Side-chain changes in a minibinder against an InsJ-like helix-turn-helix protein

The target, from Actinomycetes, was an insertion element IS150 protein InsJ-like helix-turn-helix domain-containing protein, possibly a single domain of it: MVKPTKSRYSFEFKRDAVRRVIDQGATAQQVAHEYGLSSDKLVQSWVRAYRRDGDDGLRPKPKGRPPAVSGAPAAGAMSDLLRLE

The starting binder had 71 residues, forming an acidic loop and two helices: EEEEEDDDDDDDIPLEDLAGMIAWYSKLIRELKAKLAEAGSEEERRKYRRMIRNFRKERRKYERKLRRKAA

Modelled complex:
Amino acid sequence: MVKPTKSRYSFEFKRDAVRRVIDQGATAQQVAHEYGLSSDKLVQSWVRAYRRDGDDGLRPKPKGRPPAVSGAPAAGAMSDLLRLE
Amino acid sequence: EEEEEDDDDDDDIPLEDLAGMIAWYSKLIRELKAKLAEAGSEEERRKYRRMIRNFRKERRKYERKLRRKAA
Repeated sequence: MVKPTKSRYSFEFKRDAVRRVIDQGATAQQVAHEYGLSSDKLVQSWVRAYRRDGDDGLRPKPKGRPPAVSGAPAAGAMSDLLRLE
Repeated sequence: EEEEEDDDDDDDIPLEDLAGMIAWYSKLIRELKAKLAEAGSEEERRKYRRMIRNFRKERRKYERKLRRKAA
């Protein structure tokens, strides 16, 4: 198993933290303390993301991940191939 | 590149998100008041009152941030 990243939080972990706030009425400070987080601001940011986008707001979005790999054939991909010449 | 989860800075929260959080907590409080009115036991009533109090605290934090940015 690959060594887990120490600063990354899974979707399930963030979802459980947000649900603690919503379903149990915990404050962000309480959740951070219970879960051993470095800052209640993390929990607040997760709650904000959840309000905006629901569960999808809690899923990691890789920054700088190439969009739908450019090799995929799309209707316009032919012009890009010609430019590579 | 392996990076930490994004930390939101309190100073960078857009005004729209602050207003949205205030409205969202107000909705949660309204729902809890309805549950409180239907609660059948003292234990449930204490739970809902505690939740309402905590949500009001969180909402007040966002109200202060909004007032500060709008000033």

The site combined a basic patch on the target (K41, R48, R51, R52) with a largely nonpolar one (V21, I22, G25, V47). The binder faced the first with D10, I13, D17, M21 and Y62, and the second with W24 and F55. All structures and effects here are predictions, with no input from binding measurements. Each round altered the parent, the best design so far, and only improvements were carried forward.

Round 1 changed D to S at position 6, I to V at 13 and Y to E at 25, which likely disfavored complex formation strongly. No reliable pose emerged. Binder I13 had rested against target R48, while Y25 had grazed target V21 and V47. A shorter side chain and a charge near nonpolar surface may both have hurt.

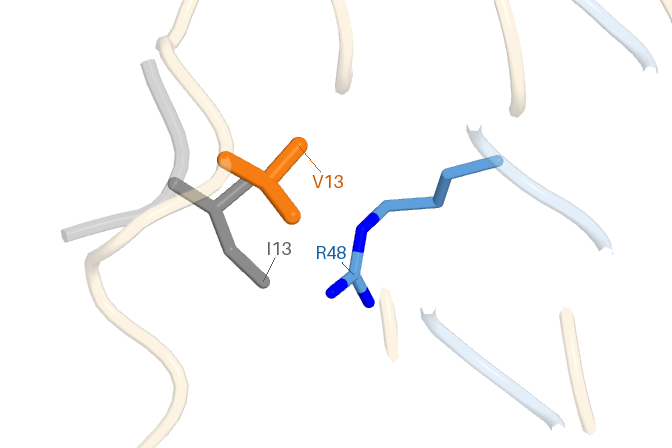
I to V at 13 beside target R48, overlaid on the parent's pose, with the old side chain gray, the new orange and the target blue. The close-ups each come from a single predicted structure, whose polar contacts are dashed; a bond that most other predictions lack is treated as absent in the text.

Round 2 changed E to W at 3, I to D at 13 and W to I at 24. The model suggested much lower affinity, with no dependable pose. Binder W24 had spanned target I22, V47, Y50 and R51, a surface that isoleucine was perhaps too small to cover.

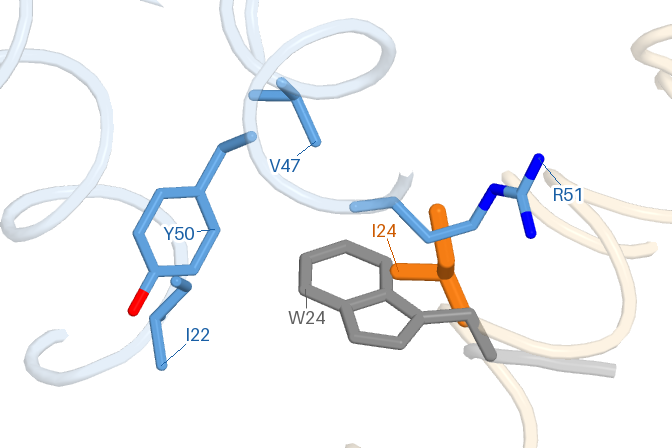
W to I at 24, overlaid on the parent's pose, with target I22, V47, Y50 and R51.

In round 3, E to G at 4, I to Q at 13 and D to V at 17 were expected to leave the complex about as stable. Binder Q13 kept the packing on target R48 and added a hydrogen bond, possibly offsetting the salt bridges to target R51 and R52 lost with D17.

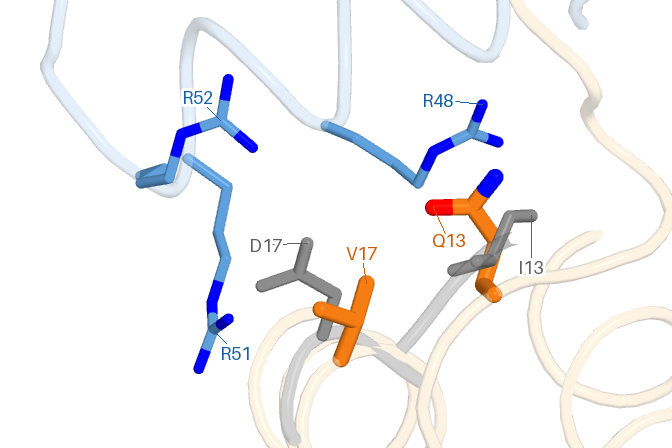
D to V at 17 and I to Q at 13, with target R48, R51 and R52.

With E to D at 4, D to E at 17 and E to A at 42 in round 4, predicted binding stayed about the same. The longer acid at binder position 17 paired with target R48 instead of R51 and R52, apparently an even trade. The other positions made no lasting contact.

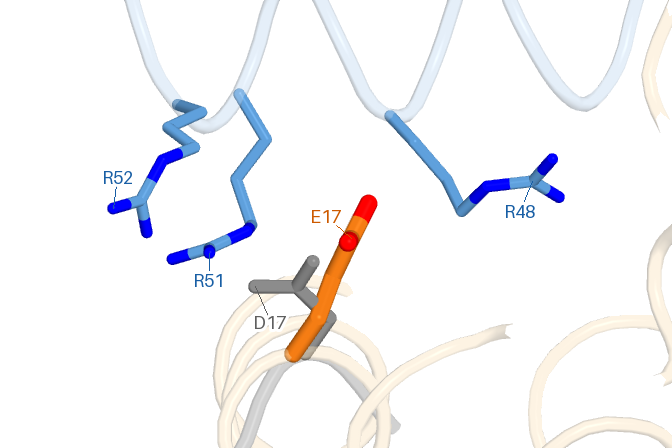
D to E at 17, with target R48, R51 and R52.

Round 5 changed E to F at 5, D to M at 6 and D to E at 8, likely leaving complex formation unaffected. The pose moved, but these loop positions had offered little to lose: only binder E5 had brushed the target, at Y9 and K14.

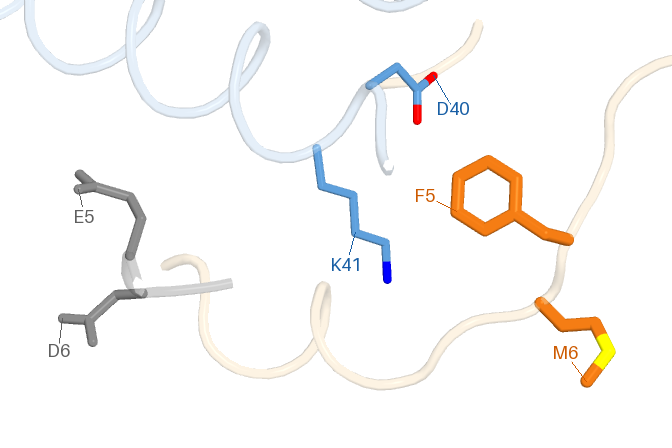
E to F at 5 and D to M at 6, with target D40 and K41 and the parent overlaid on the new pose.

Round 6 changed M to W at 21, M to Q at 51 and E to Y at 58. Modelled affinity fell sharply, and the pose became uncertain. Binder M21 had lain against target R48 and R51, and binder M51 against target D23, Q24 and G25. Binder E58 had touched target T27 and hydrogen-bonded to the backbone of target A28. Bulky rings may have fitted poorly here.

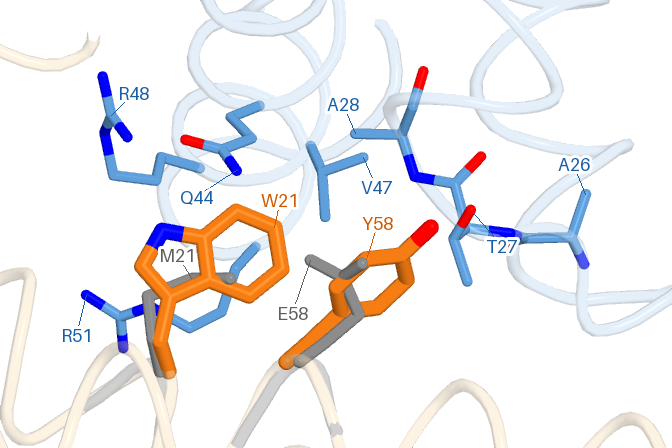
M to W at 21 and E to Y at 58, overlaid on the parent's pose, with target T27, A28, R48 and R51.

In round 7, D to E at 17, W to F at 24 and E to R at 31 were expected to strengthen the complex. In a shifted pose, binder E17 paired with target R48 and R52, and F24 kept target I22 and R51 while trading V47 and Y50 for L82. Binder R31 hydrogen-bonded to the backbone of target L81 and R83, its guanidinium being a good donor for carbonyls. Binder L28 newly met target L81 and L82, and L32 met L81. This added leucine patch plausibly explained the gain, and the variant became the parent.

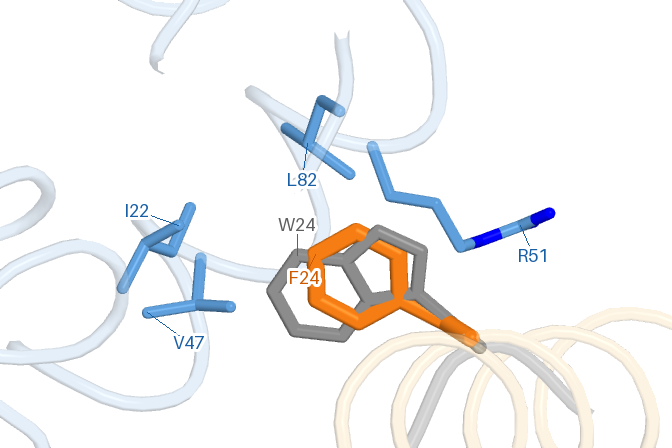
W to F at 24, with target I22, V47, R51 and L82 and the previous parent overlaid on the new pose.

With F to D at 24, F to H at 55 and E to L at 58 in round 8, predicted binding weakened greatly, leaving no credible pose. Binder F55 had covered target V21, I22 and G25. Both phenylalanines gave way to polar groups, which probably suited the nonpolar patch badly.

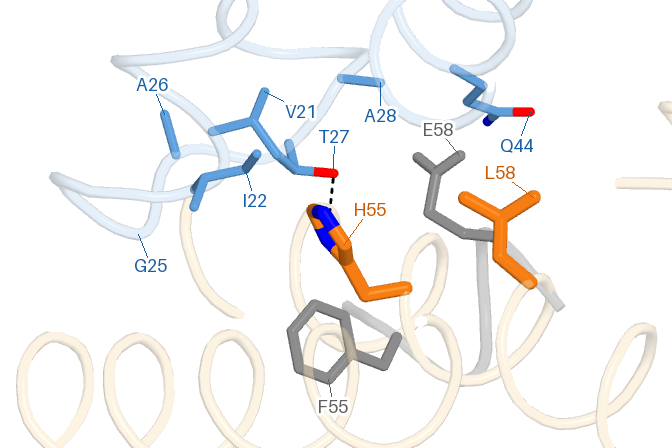
F to H at 55 and E to L at 58, with target V21, I22, G25, T27 and A28.

Round 9 changed I to L at 13, L to G at 32 and Y to L at 62, which likely disfavored complex formation. Binder L13 still touched target R48, but L62 lost the tyrosine's packing and hydrogen bond there. Binder G32, lacking a side chain, released target L81. As the pose moved, binder L28 exchanged target L82 for I22, and E58 lost its packing on target T27.

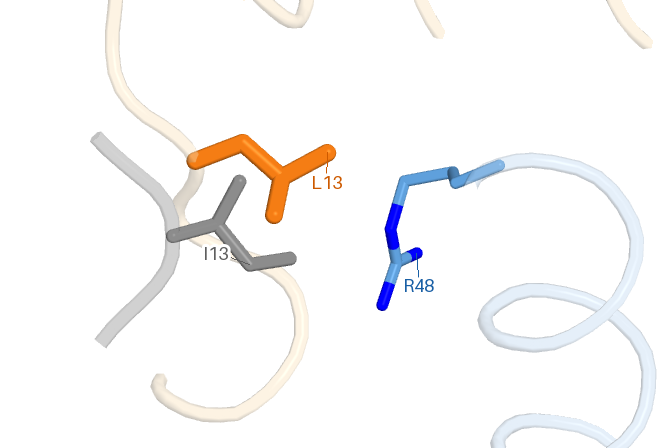
I to L at 13, with target R48.

Round 10 changed E to D at 2, D to E at 6 and L to I at 15. The model suggested that affinity stayed where it was. None of these conservative replacements held the target. Target K41 lost a salt bridge with binder D9 but gained packing from D8.

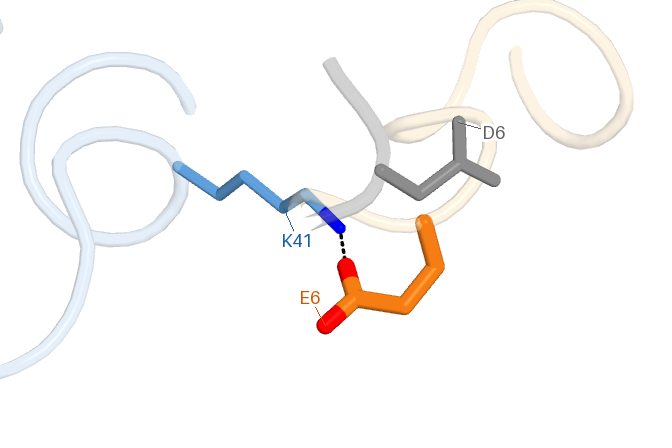
D to E at 6, with target K41.

In round 11, M to L at 21, R to K at 31 and E to R at 58 were expected to weaken the complex greatly. Binder L21 preserved its packing, but K31 kept only the backbone bond to target L81. Binder R58 lost target T27 and A28, perhaps because arginine cannot accept a backbone hydrogen bond as glutamate can. Binder D9's salt bridge to target K41 and Y62's hydrogen bond to target R48 also disappeared.

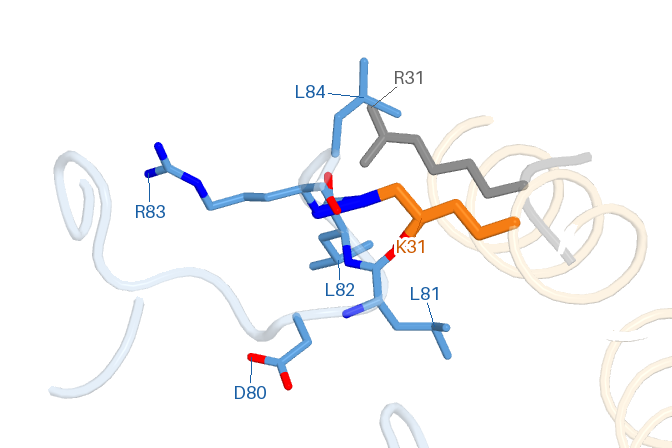
R to K at 31, with target residues D80 to L84.

With G to Q at 20, F to T at 24 and R to L at 31 in round 12, predicted binding dropped steeply and no pose was trustworthy. Threonine removed the ring from target I22, R51 and L82, and leucine could not supply arginine's hydrogen bonds. Glutamine might also have crowded target R51.

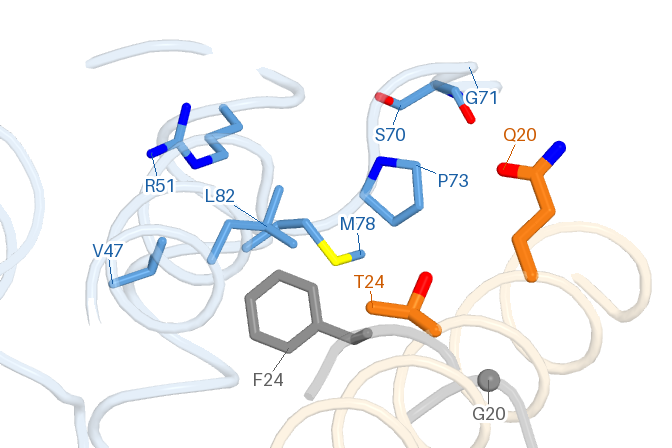
F to T at 24 and G to Q at 20, with target V47, R51 and L82.

Round 13 changed E to S at 17, F to L at 55 and E to A at 58, likely disfavoring complex formation heavily. The pose was unresolved. The binder had given up the acids facing target R48, R52 and A28 along with the ring over target G25, so blame could not be apportioned.

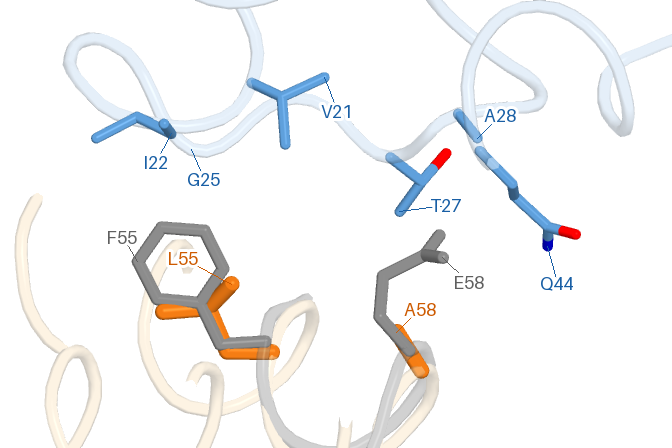
F to L at 55 and E to A at 58, overlaid on the parent's pose, with target V21, I22, G25, T27 and A28.

Round 14 changed I to K at 13, E to R at 58 and K to R at 61. The model suggested far lower affinity, without a clear pose. Lysine beside target R48 risked repulsion, and binder E58 was lost again. Binder K61 had paired with target D40, which arginine could in principle also do.

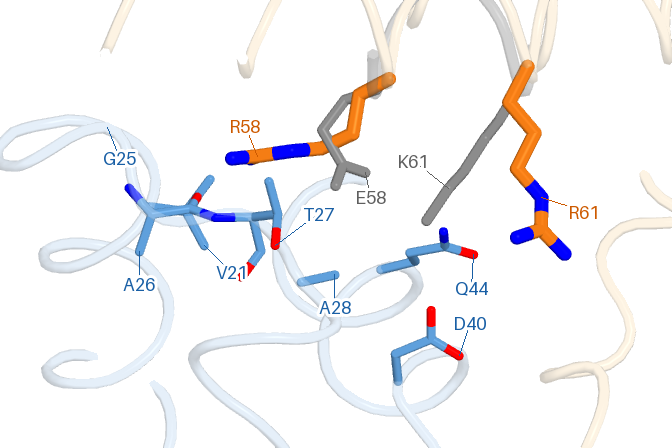
E to R at 58 and K to R at 61, overlaid on the parent's pose, with target T27, A28 and D40.

In round 15, E to W at 17, E to I at 58 and Y to E at 62 were expected to weaken the complex severely. No convincing pose remained. The binder lost both E17 and Y62 as partners for target R48, and the new acid at 62 apparently could not compensate.

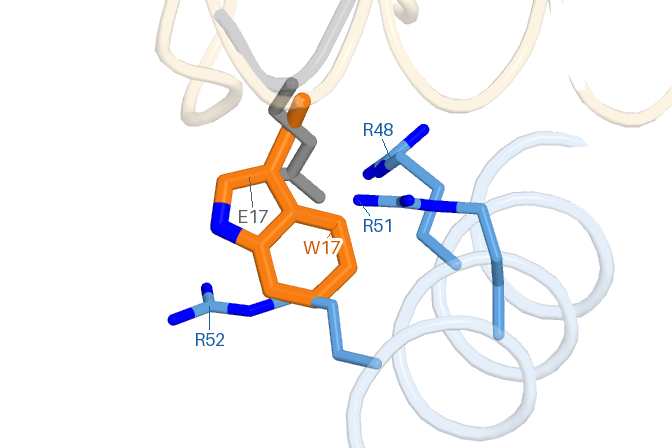
E to W at 17, overlaid on the parent's pose, with target R48, R51 and R52.

With F to Y at 24, N to Q at 54 and Y to S at 62 in round 16, predicted binding was much weaker and the placement doubtful. Binder N54 had hydrogen-bonded to the backbone of target G25, a bond that may depend on side-chain length. Serine was probably too short to reach target R48, and tyrosine added a hydroxyl near nonpolar residues.

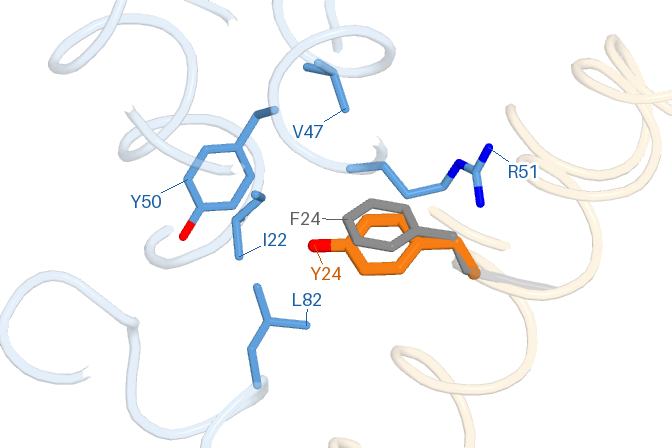
F to Y at 24, overlaid on the parent's pose, with target I22, V47, Y50, R51 and L82.

Round 17 changed E to A at 17, K to E at 27 and N to I at 54, which likely disfavored complex formation markedly. No firm pose was found. Neither alanine nor isoleucine could reproduce the polar bonds to target R48, R52 and G25, whereas binder K27 had only skimmed target L84.

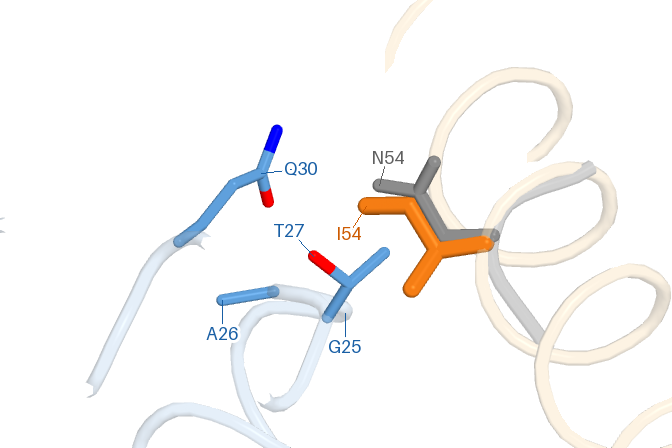
N to I at 54, overlaid on the parent's pose, with target G25, A26, T27 and Q30.

Round 18 changed E to S at 1, D to Y at 10 and E to A at 38. The model suggested much higher affinity. Binder D10 had made no lasting contact in this parent, but Y10 packed against target K41 and hydrogen-bonded to target Q44. Binder E3 settled against target R8, and D6 engaged target K14 and S45, although D9's salt bridge and E17's packing on target R48 were lost. Positions 1 and 38 stayed clear of the target, so tyrosine anchoring the loop was the most plausible cause, though it was never tested alone.

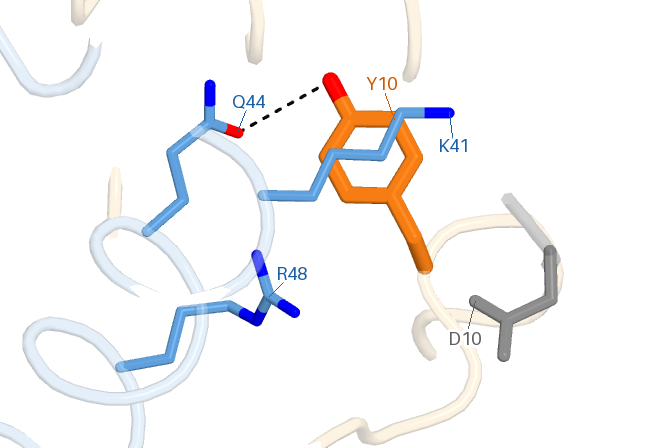
D to Y at 10, with target K41, Q44 and R48 and the previous parent overlaid on the new pose.

That variant, combining rounds 7 and 18, was the best overall and was predicted to bind far better than the start: SEEEEDDDDYDDIPLEELAGMIAFYSKLIRRLKAKLAAAGSEEERRKYRRMIRNFRKERRKYERKLRRKAA

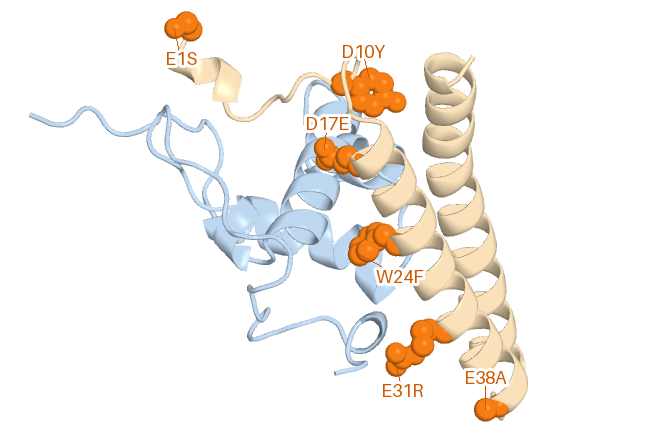
The final complex, target pale blue and binder pale orange, with changed side chains as orange spheres.

The predictions favored binder F24 and F55 over the target's nonpolar patch, with L28, R31 and L32 holding target L81 and L82. Along the target's basic face, they favored Y10 and Y62, which combine packing with hydrogen bonding, flexible M21, and acids at 6, 8 and 17, although valine at 17 was tolerated alongside Q13. Binder N54 and E58 suited the target backbone at G25 and A28, and K61 complemented target D40.

The predictions argued against nonaromatic residues at binder positions 24 and 62, added positive charge beside target R48, and replacing N54, F55 or E58. Because changes always came in groups, these preferences remained inferences.